How do you grip a protein surface where oily side chains sit right beside charged ones? Covering nonpolar groups is generally favorable, but covering a charge is costly unless something replaces the water it loses. Our site, on a bacterial MmcQ/YjbR family DNA-binding protein, poses that problem, with aromatic and aliphatic residues lying among lysines and arginines. Every structure and outcome here is a computed prediction, and none comes from an experiment.

Here is the target: MTRNDKRDRVTAICEALPGAQHTDQGDHAIYRARGKVFAYFLDNHHGDGILSVCVKSQLGENLDRARLEPERFYLPAYIGPRGWFGMRLDRGRVRWREVAELVEQSYRLTAPKSLIEKLDGARRAPQVISRRPLRSP

And here is our starting point, a helical minibinder of 71 residues: GEEEEELKKKLEELAKVNPKDLKSEEEIEEFGFKFQEADQKMKQSGIPPDSPLGRRFMRARAAFLSWLESQ

The two are predicted to dock like this:
Amino acid sequence: MTRNDKRDRVTAICEALPGAQHTDQGDHAIYRARGKVFAYFLDNHHGDGILSVCVKSQLGENLDRARLEPERFYLPAYIGPRGWFGMRLDRGRVRWREVAELVEQSYRLTAPKSLIEKLDGARRAPQVISRRPLRSP
Amino acid sequence: GEEEEELKKKLEELAKVNPKDLKSEEEIEEFGFKFQEADQKMKQSGIPPDSPLGRRFMRARAAFLSWLESQ
């Protein structure tokens, strides 16, 4: 996949979430839900060469990821102390299910509750193609 | 040029906020995002850190990072 293909895939993942929009900043993209940033796509190919998606986690989880897997994860300077970390996309095979999971986790930590409720409501919608009713746990 | 003027405006906006006036973790994080955006714009623009505008940014950056560390 090219850098542009990876940007497009991150954009598709992020913008599948309710109310998500992005703005471009050169080769970078910033993803917001009702004004709250929940992810970045960062393309520093003219600098340190790192291509990454930056997302929020529970505090401490970001530190553990960067410490245990420093080839895959790093801490951004300004927002790292607030639970953010970068996942590298420029090394090896990208685990796109993991990207989607981390983006949704970040969205759930940052987006207004009304949008999270909308996401949860969409996931509970009845499936038209099934004759069996959905079961509660 | 136009990129340089946009960054100058961002720095002026950042300078209007005293970090100790930020009342919540959410406000601090939102201000941090504005620094993240300005840092990325600096890198994309190619403006040298030792230029007049670059030195203004680096001083603002150092002050904010020092304040963050003290929290």
């Amino acid at each position: 996949m090219t850098r542009n293909d990876k940007r497009d895939r991150v954009t598709a993942i992020c913008e599948a979430l309710p109310g998500a929009q992005h703005t471009d900043q050169g080769d970078h993209a910033i993803y917001r839900a009702r004004g709250k940033v929940f992810a970045y796509f960062l393309d520093n190919h003219h600098g340190d060469g790192i291509l990454s998606v930056c997302v929020k986690s529970q505090l401490g989880e970001n530190l553990d990821r960067a410490r245990l897997e420093p080839e895959r994860f790093y801490l951004p300077a300004y927002i790292g102390p607030r639970g953010w970390f970068g996942m590298r996309l420029d090394r090896g095979r990208v685990r796109w299910r993991e990207v989607a999971e981390l983006v949704e986790q970040s969205y759930r930590l940052t987006a207004p509750k009304s949008l999270i409720e909308k996401l949860d409501g969409a996931r509970r919608a009845p499936q038209v193609i099934s004759r069996r009713p959905l079961r509660s746990p | 040029g136009e990129e340089e003027e946009e960054l100058k405006k961002k720095l002026e906006e950042l300078a209007k906020v005293n970090p100790k006036d930020l009342k919540s973790e959410e406000e601090i994080e939102e201000f941090g995002f504005k620094f993240q955006e300005a840092d990325q714009k600096m890198k994309q623009s190619g403006i040298p850190p030792d230029s007049p505008l670059g030195r203004r940014f680096m001083r603002a950056r150092a002050a904010f990072l020092s304040w963050l560390e003290s929290q």

The binder meets the target with its second and third helices. From helix 2, Glu25 and Glu29 form salt bridges with the target's Arg82 and Lys56, respectively, and Phe33 rests on the target's Tyr40. The binder's Phe35, Gln36 and Asp39, together with Arg61, Phe64 and Leu65 from helix 3, gather around Tyr78 in a target loop. Every mutation is in the binder, and each mutant is built on, and compared with, the best design so far.

We begin with aspartate 39 to glutamate. The aspartate lies against the target's Tyr78. This mutant scores about level with the start, so we leave it aside. The longer side chain makes a hydrogen bond to Tyr78, but that seems to bring little net gain, perhaps because water serves these polar groups just as well.

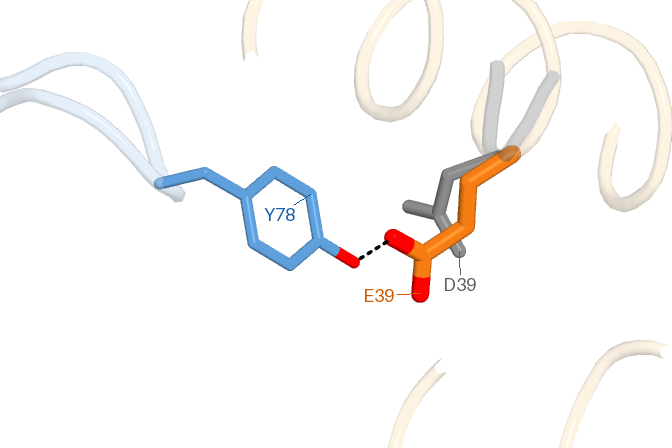
Aspartate 39 to glutamate beside the target's Tyr78, with the old side chain in gray, the new one in orange and target residues in blue. Throughout, dashed lines are the polar contacts of just the one model drawn; some don't hold up in repeat predictions, and the text doesn't count them.

Now take phenylalanine 33 to methionine, where the ring touches the target's Tyr40. The change is predicted to improve binding, and we keep it. Methionine holds on to Tyr40 and also reaches the target's Leu42 and Ile79. A flexible nonpolar chain can probably follow this uneven surface more closely than a rigid ring can.

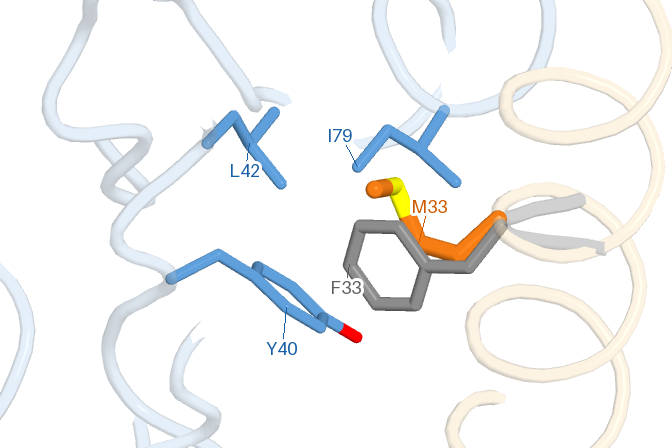
Phenylalanine 33 to methionine, with the target's Tyr40, Leu42 and Ile79.

Farther along helix 2 comes lysine 43 to phenylalanine. The lysine leans on Gly47 in a target loop. The mutant scores far below the best design so far, and yields no reliable model of the complex. We have no new contacts to inspect, but a ring may be a poor fit beside this loop, which also carries the acidic Asp48.

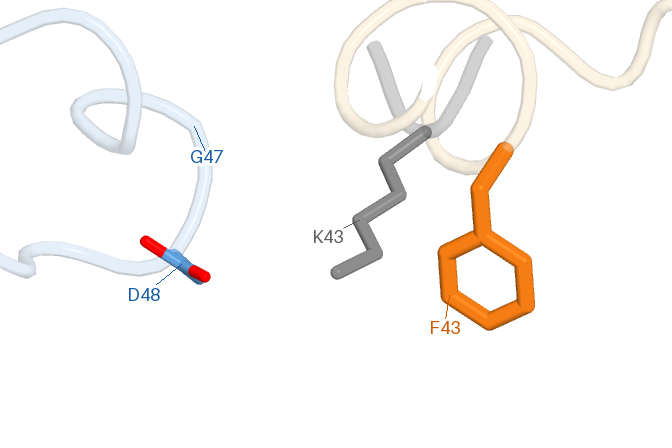
Lysine 43 to phenylalanine, near the target's Gly47 and Asp48.

What about lysine 43 to tyrosine, replacing the same contact with the target's Gly47? It underperforms badly in silico, again without a trustworthy binding arrangement. The hydroxyl does not rescue the ring, which suggests that the position favors lysine's slimness, its positive charge, or both.

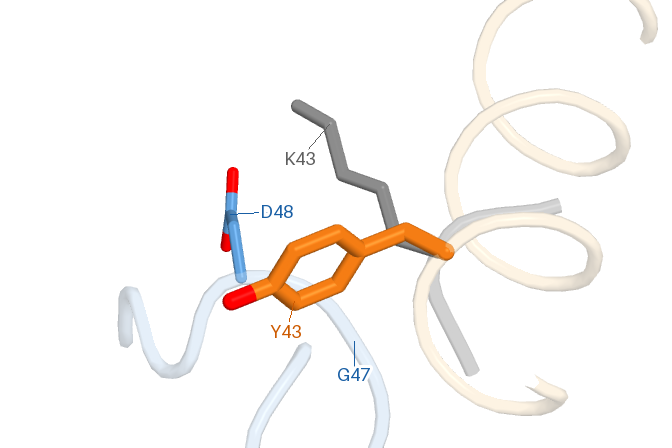
Lysine 43 to tyrosine, near the target's Gly47 and Asp48.

Toward the other end of the helix we try glutamate 25 to tyrosine. This glutamate lies against the target's Arg82 and forms a salt bridge with it. Binding is predicted to be severely impaired, and the binder's placement becomes uncertain. The salt bridge is necessarily gone, but the bulk of the ring could also be responsible.

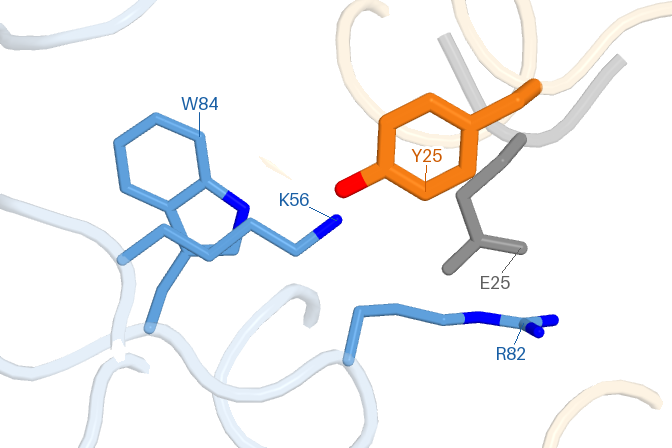
Glutamate 25 to tyrosine, with the target's Lys56, Arg82 and Trp84.

The next mutant combines glutamate 26 to glutamine, glutamate 29 to leucine, glutamine 44 to lysine and arginine 61 to tryptophan. The two glutamates pair with the target's Lys36 and Lys56, respectively, and Glu29 also hydrogen-bonds to the target's Trp84. The binder's Gln44 touches the target's His46, and its Arg61 hydrogen-bonds to the target's Tyr78. The combination scores far below the best design so far, with no dependable complex. Removing two acids that face lysines is a plausible cause, though we cannot blame any one mutation.

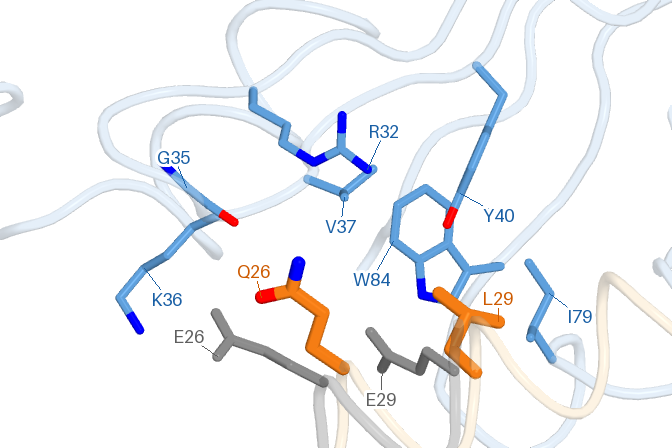
Glutamate 29 to leucine and glutamate 26 to glutamine, with target residues including Lys36, Val37, Ile79 and Trp84.

In the middle of the helix we have glutamine 36 to tryptophan. The glutamine's only partner is the target's Tyr78. This mutant outperforms the best design so far in silico and takes its place. The indole spreads over the target's Tyr40, Leu42, Cys54, Tyr74, Pro76, Ala77, Tyr78 and Ile79, probably filling a largely nonpolar space that glutamine leaves open. The binder also shifts: its Met33 leaves the target's Tyr40, and its Glu30 gains a salt bridge to the target's Lys36.

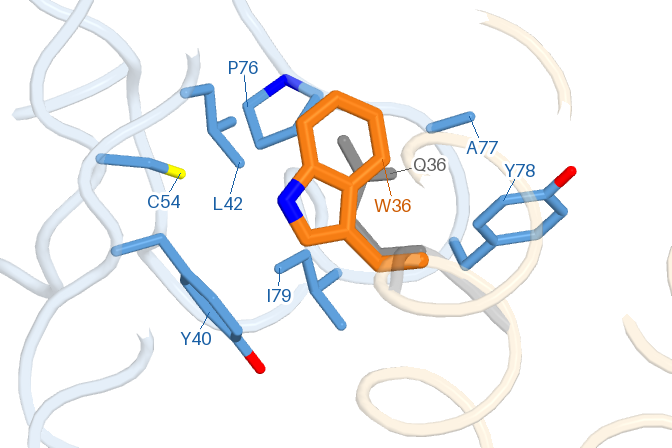
Glutamine 36 to tryptophan, with the target's Tyr40, Leu42, Cys54 and Pro76 through Ile79.

That brings us to glutamate 30 to threonine, at the residue now paired with the target's Lys36. The prediction is a large impairment of binding, with no convincing placement on the target. Threonine is short and neutral, so it cannot keep the salt bridge, and its branching near the backbone is less suited to a helix. Either could matter.

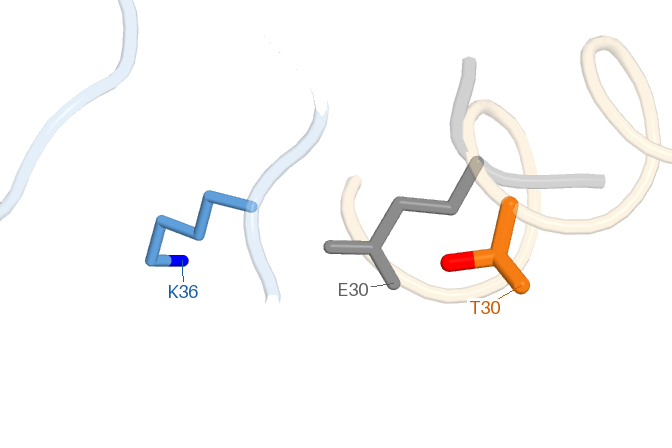
Glutamate 30 to threonine, beside the target's Lys36.

Over on helix 3, consider leucine 65 to glutamate. The leucine is part of the cluster around the target's Tyr78. This one scores below the best design so far. Glutamate still touches the ring, but it puts a charge where there was hydrocarbon, likely at a cost in desolvation. Elsewhere, the binder's Ile28 loses contact with the target's Arg82.

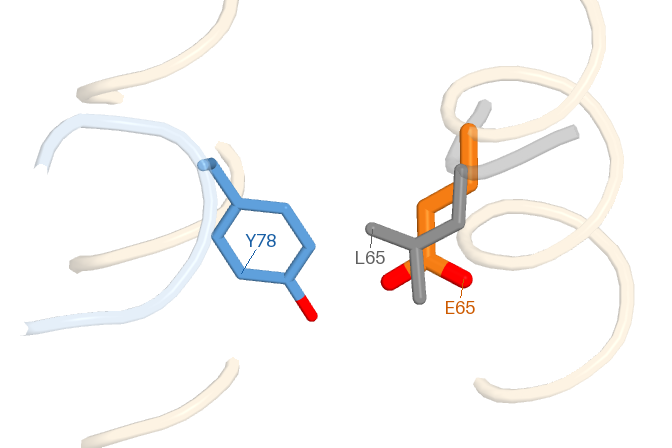
Leucine 65 to glutamate, against the target's Tyr78.

Here is another combination: glutamate 26 to asparagine, glutamate 29 to aspartate, aspartate 39 to glutamate and glutamine 44 to histidine. Going in, the two glutamates bridge to the target's Lys36 and Lys56, respectively, and the aspartate hydrogen-bonds to its Tyr78. The glutamine hydrogen-bonds to the target's His28 and to the backbone of its Gln25. Together the mutations are predicted to improve binding, and all four go forward.

The binder shifts again. Its Asp29 now pairs with both Lys56 and Arg82 of the target, and its Asn26 hydrogen-bonds to the backbone of the target's Val37. Its Glu39 keeps the bond to Tyr78, while its His44 settles on the target's His46 and Gly47. The binder's Glu30 also switches partners, from the target's Lys36 to Arg32. A better-fitting polar network may explain the gain, but no single mutation can claim it.

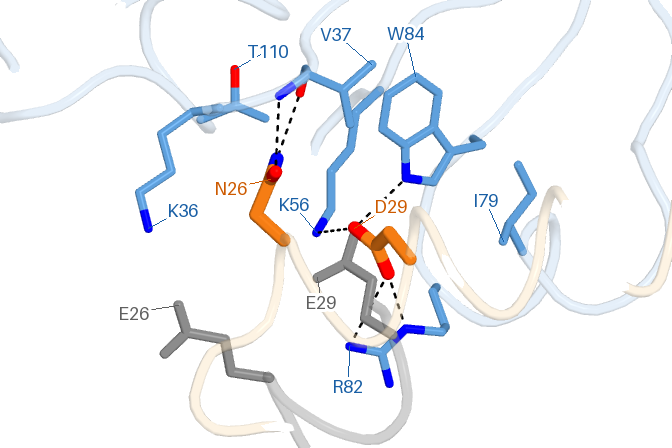
Glutamate 29 to aspartate and glutamate 26 to asparagine, with target residues including Lys36, Val37, Lys56, Arg82 and Trp84.

We turn to glutamate 37 to leucine. The glutamate makes a hydrogen bond to the target's His28. The mutant scores above its parent and becomes the best design so far. Leucine rests on the target's His28 and Leu42, and the binder's Met33 picks up contacts with Leu42 and Cys54 on the target. Extending the nonpolar patch is apparently worth more than the hydrogen bond we give up.

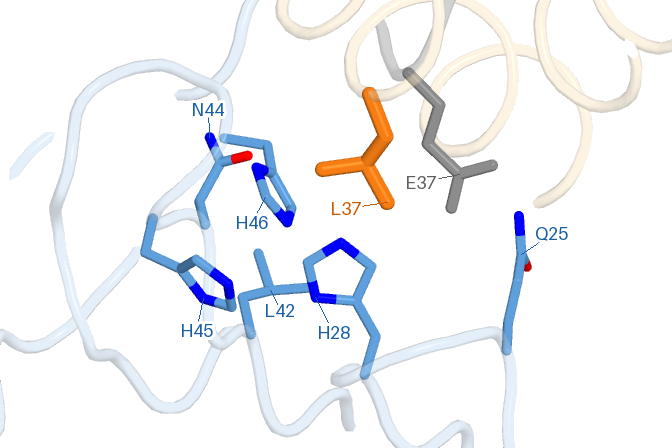
Glutamate 37 to leucine, with target residues including His28 and Leu42.

One helical turn away is glutamine 40 to arginine. The glutamine only grazes the target's Asn44, His46, Gly47 and Asp48. Predicted binding is essentially unchanged, and the glutamine stays. Arginine lies along Asn44 and forms a salt bridge with Asp48, but the binder's His44 loses its hydrogen bond to the backbone of Gly47. The gain and the loss may simply cancel.

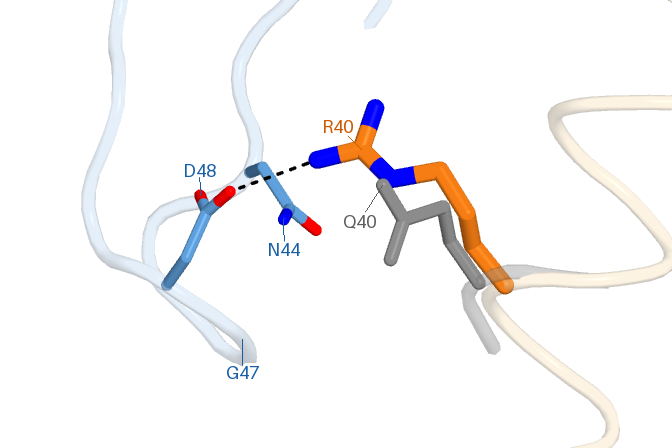
Glutamine 40 to arginine, with the target's Asn44, Gly47 and Asp48.

Now for glutamate 25 to aspartate. At this point the binder's Glu25 has both a salt bridge and a backbone hydrogen bond with the target's Arg82. The mutant scores on a par with the best design so far, which we retain. Aspartate keeps the salt bridge without the backbone bond, so exact reach seems to matter little here.

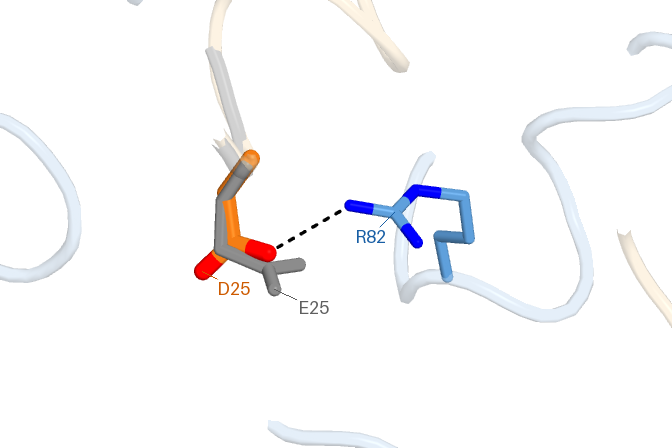
Glutamate 25 to aspartate, beside the target's Arg82.

Next is aspartate 29 to leucine. The aspartate pairs with the target's Lys56 and Arg82 and hydrogen-bonds to its Trp84. In silico, the mutant underperforms. Leucine finds nonpolar contacts with the target's Val37, Ile79 and Trp84, but these apparently cannot make up for taking the acid away from two positive charges. The binder's Met33 also comes off Ile79.

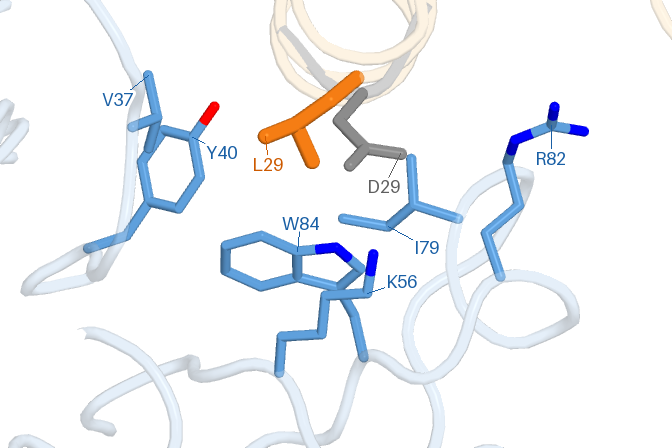
Aspartate 29 to leucine, with target residues including Val37, Lys56, Ile79, Arg82 and Trp84.

Suppose we make glutamate 25 to glutamine, at the residue that holds the target's Arg82 by a salt bridge and a backbone bond. The prediction hardly moves, and we stay with glutamate. Glutamine keeps the backbone bond and replaces the salt bridge with a hydrogen bond. So the charge looks dispensable in this design, and the earlier tyrosine may have suffered more from its size.

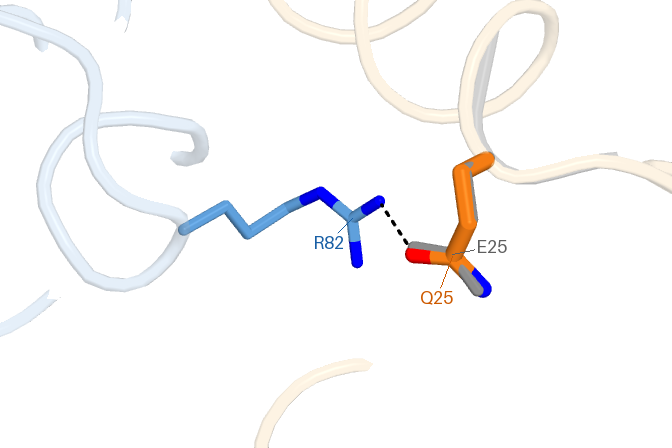
Glutamate 25 to glutamine, beside the target's Arg82.

Back at the center, we try methionine 33 to arginine. The methionine now contacts the target's Tyr40, Leu42, Cys54 and Ile79. This mutation is predicted to impair binding greatly. Arginine touches the target's Ile30 and Tyr40 and hydrogen-bonds to its Gln25, but loses the rest of the patch and comes close to the target's Arg32. Lost packing and charge repulsion probably both contribute.

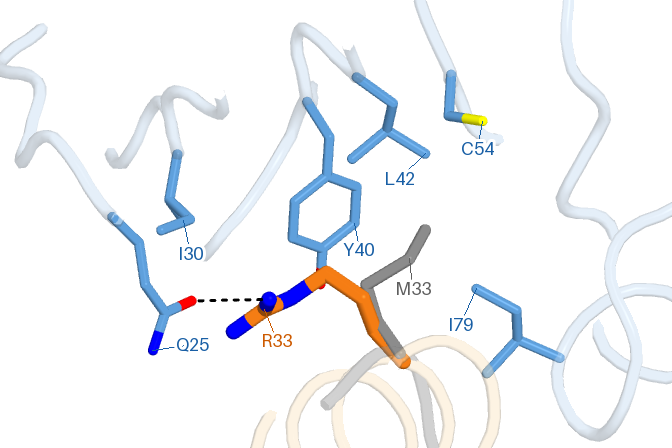
Methionine 33 to arginine, with the target's Gln25, Ile30, Tyr40, Leu42, Cys54 and Ile79.

Another mutant brings together aspartate 29 to serine, glutamate 30 to lysine, glutamate 39 to aspartate and lysine 41 to glutamate. On the target, the aspartate pairs with Lys56 and Arg82, the two glutamates engage Arg32 and Tyr78, respectively, and the lysine touches His46. The set scores far below the best design so far, and no credible complex emerges. Removing one acid and reversing another's charge beside basic target residues could explain that, although the four mutations cannot be separated.

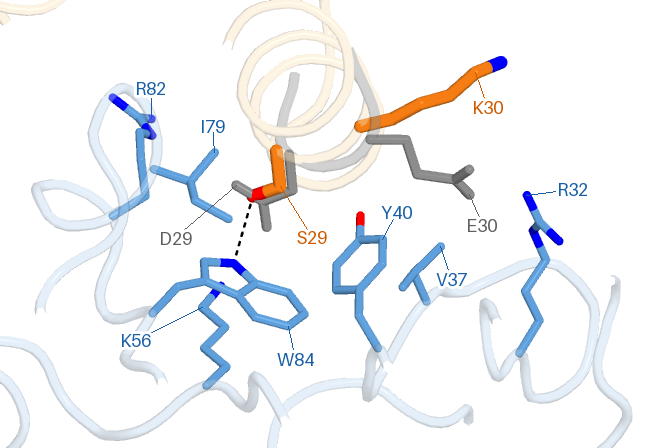
Aspartate 29 to serine and glutamate 30 to lysine, with target residues including Arg32, Lys56, Arg82 and Trp84.

Consider methionine 33 to valine, again at the residue spanning the target's Tyr40, Leu42, Cys54 and Ile79. The mutant scores below the methionine version. Valine keeps Tyr40 and Ile79 but falls short of Leu42 and Cys54. Taken with phenylalanine and arginine, this suggests that the position needs reach, flexibility and nonpolar character together.

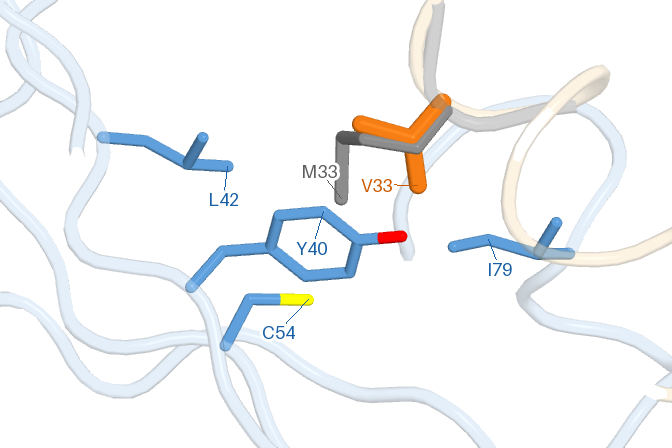
Methionine 33 to valine, with the target's Tyr40, Leu42, Cys54 and Ile79.

Then there is leucine 37 to tyrosine, where the leucine sits on the target's His28 and Leu42. The swap is predicted to impair binding. Tyrosine touches His28 but loses Leu42, perhaps because its flat ring cannot tuck in as leucine does. Glutamate also misses Leu42, which points to that contact as the useful one.

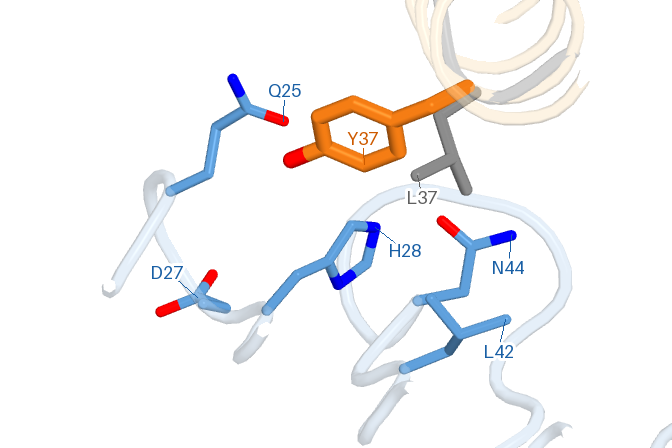
Leucine 37 to tyrosine, with target residues including His28 and Leu42.

The best design overall is therefore the one completed by glutamate 37 to leucine, which also carries Asn26, Asp29, Met33, Trp36, Glu39 and His44. It scores far above the starting design, and its interface is predicted with confidence.

Here is its sequence: GEEEEELKKKLEELAKVNPKDLKSENEIDEFGMKFWLAEQKMKHSGIPPDSPLGRRFMRARAAFLSWLESQ

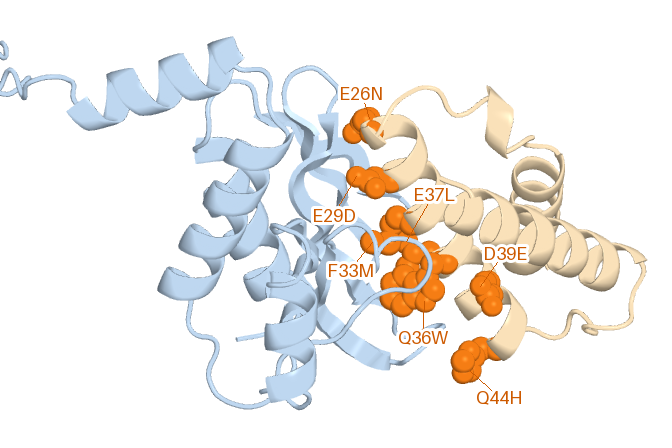
The whole final complex, with the target in pale blue, the binder in pale orange and the side chains that differ from the start as orange spheres.

So what does this target want from a binder? The predictions favor a nonpolar center on helix 2. That means a long, flexible methionine at 33 across the target's Tyr40, Leu42, Cys54 and Ile79, a broad tryptophan at 36 against the target's Tyr74 and Pro76 through Tyr78, and a leucine at 37 on the target's His28 and Leu42. Around Tyr78, the modelled binder keeps Phe35, Phe64, Leu65 and Leu68, with hydrogen bonds from Glu39 and Arg61.

Beside that center, the predictions favor acids at binder positions 29 and 30, facing the target's Lys56, Arg82 and Arg32. Position 25 accepts glutamate, aspartate or glutamine. The binder's Asn26 and His44 bond to the target's backbone, though their benefit is seen only as part of a combination.

The same predictions argue against aromatic rings at binder position 43, tyrosine at 25 or 37, a short or positively charged residue at 33, an acid at 65, and giving up the acid at 29 or 30. A new hydrogen bond or salt bridge does not guarantee progress. The clearest predicted gains come from fitting nonpolar side chains to the target's shape while its nearby charges keep their partners.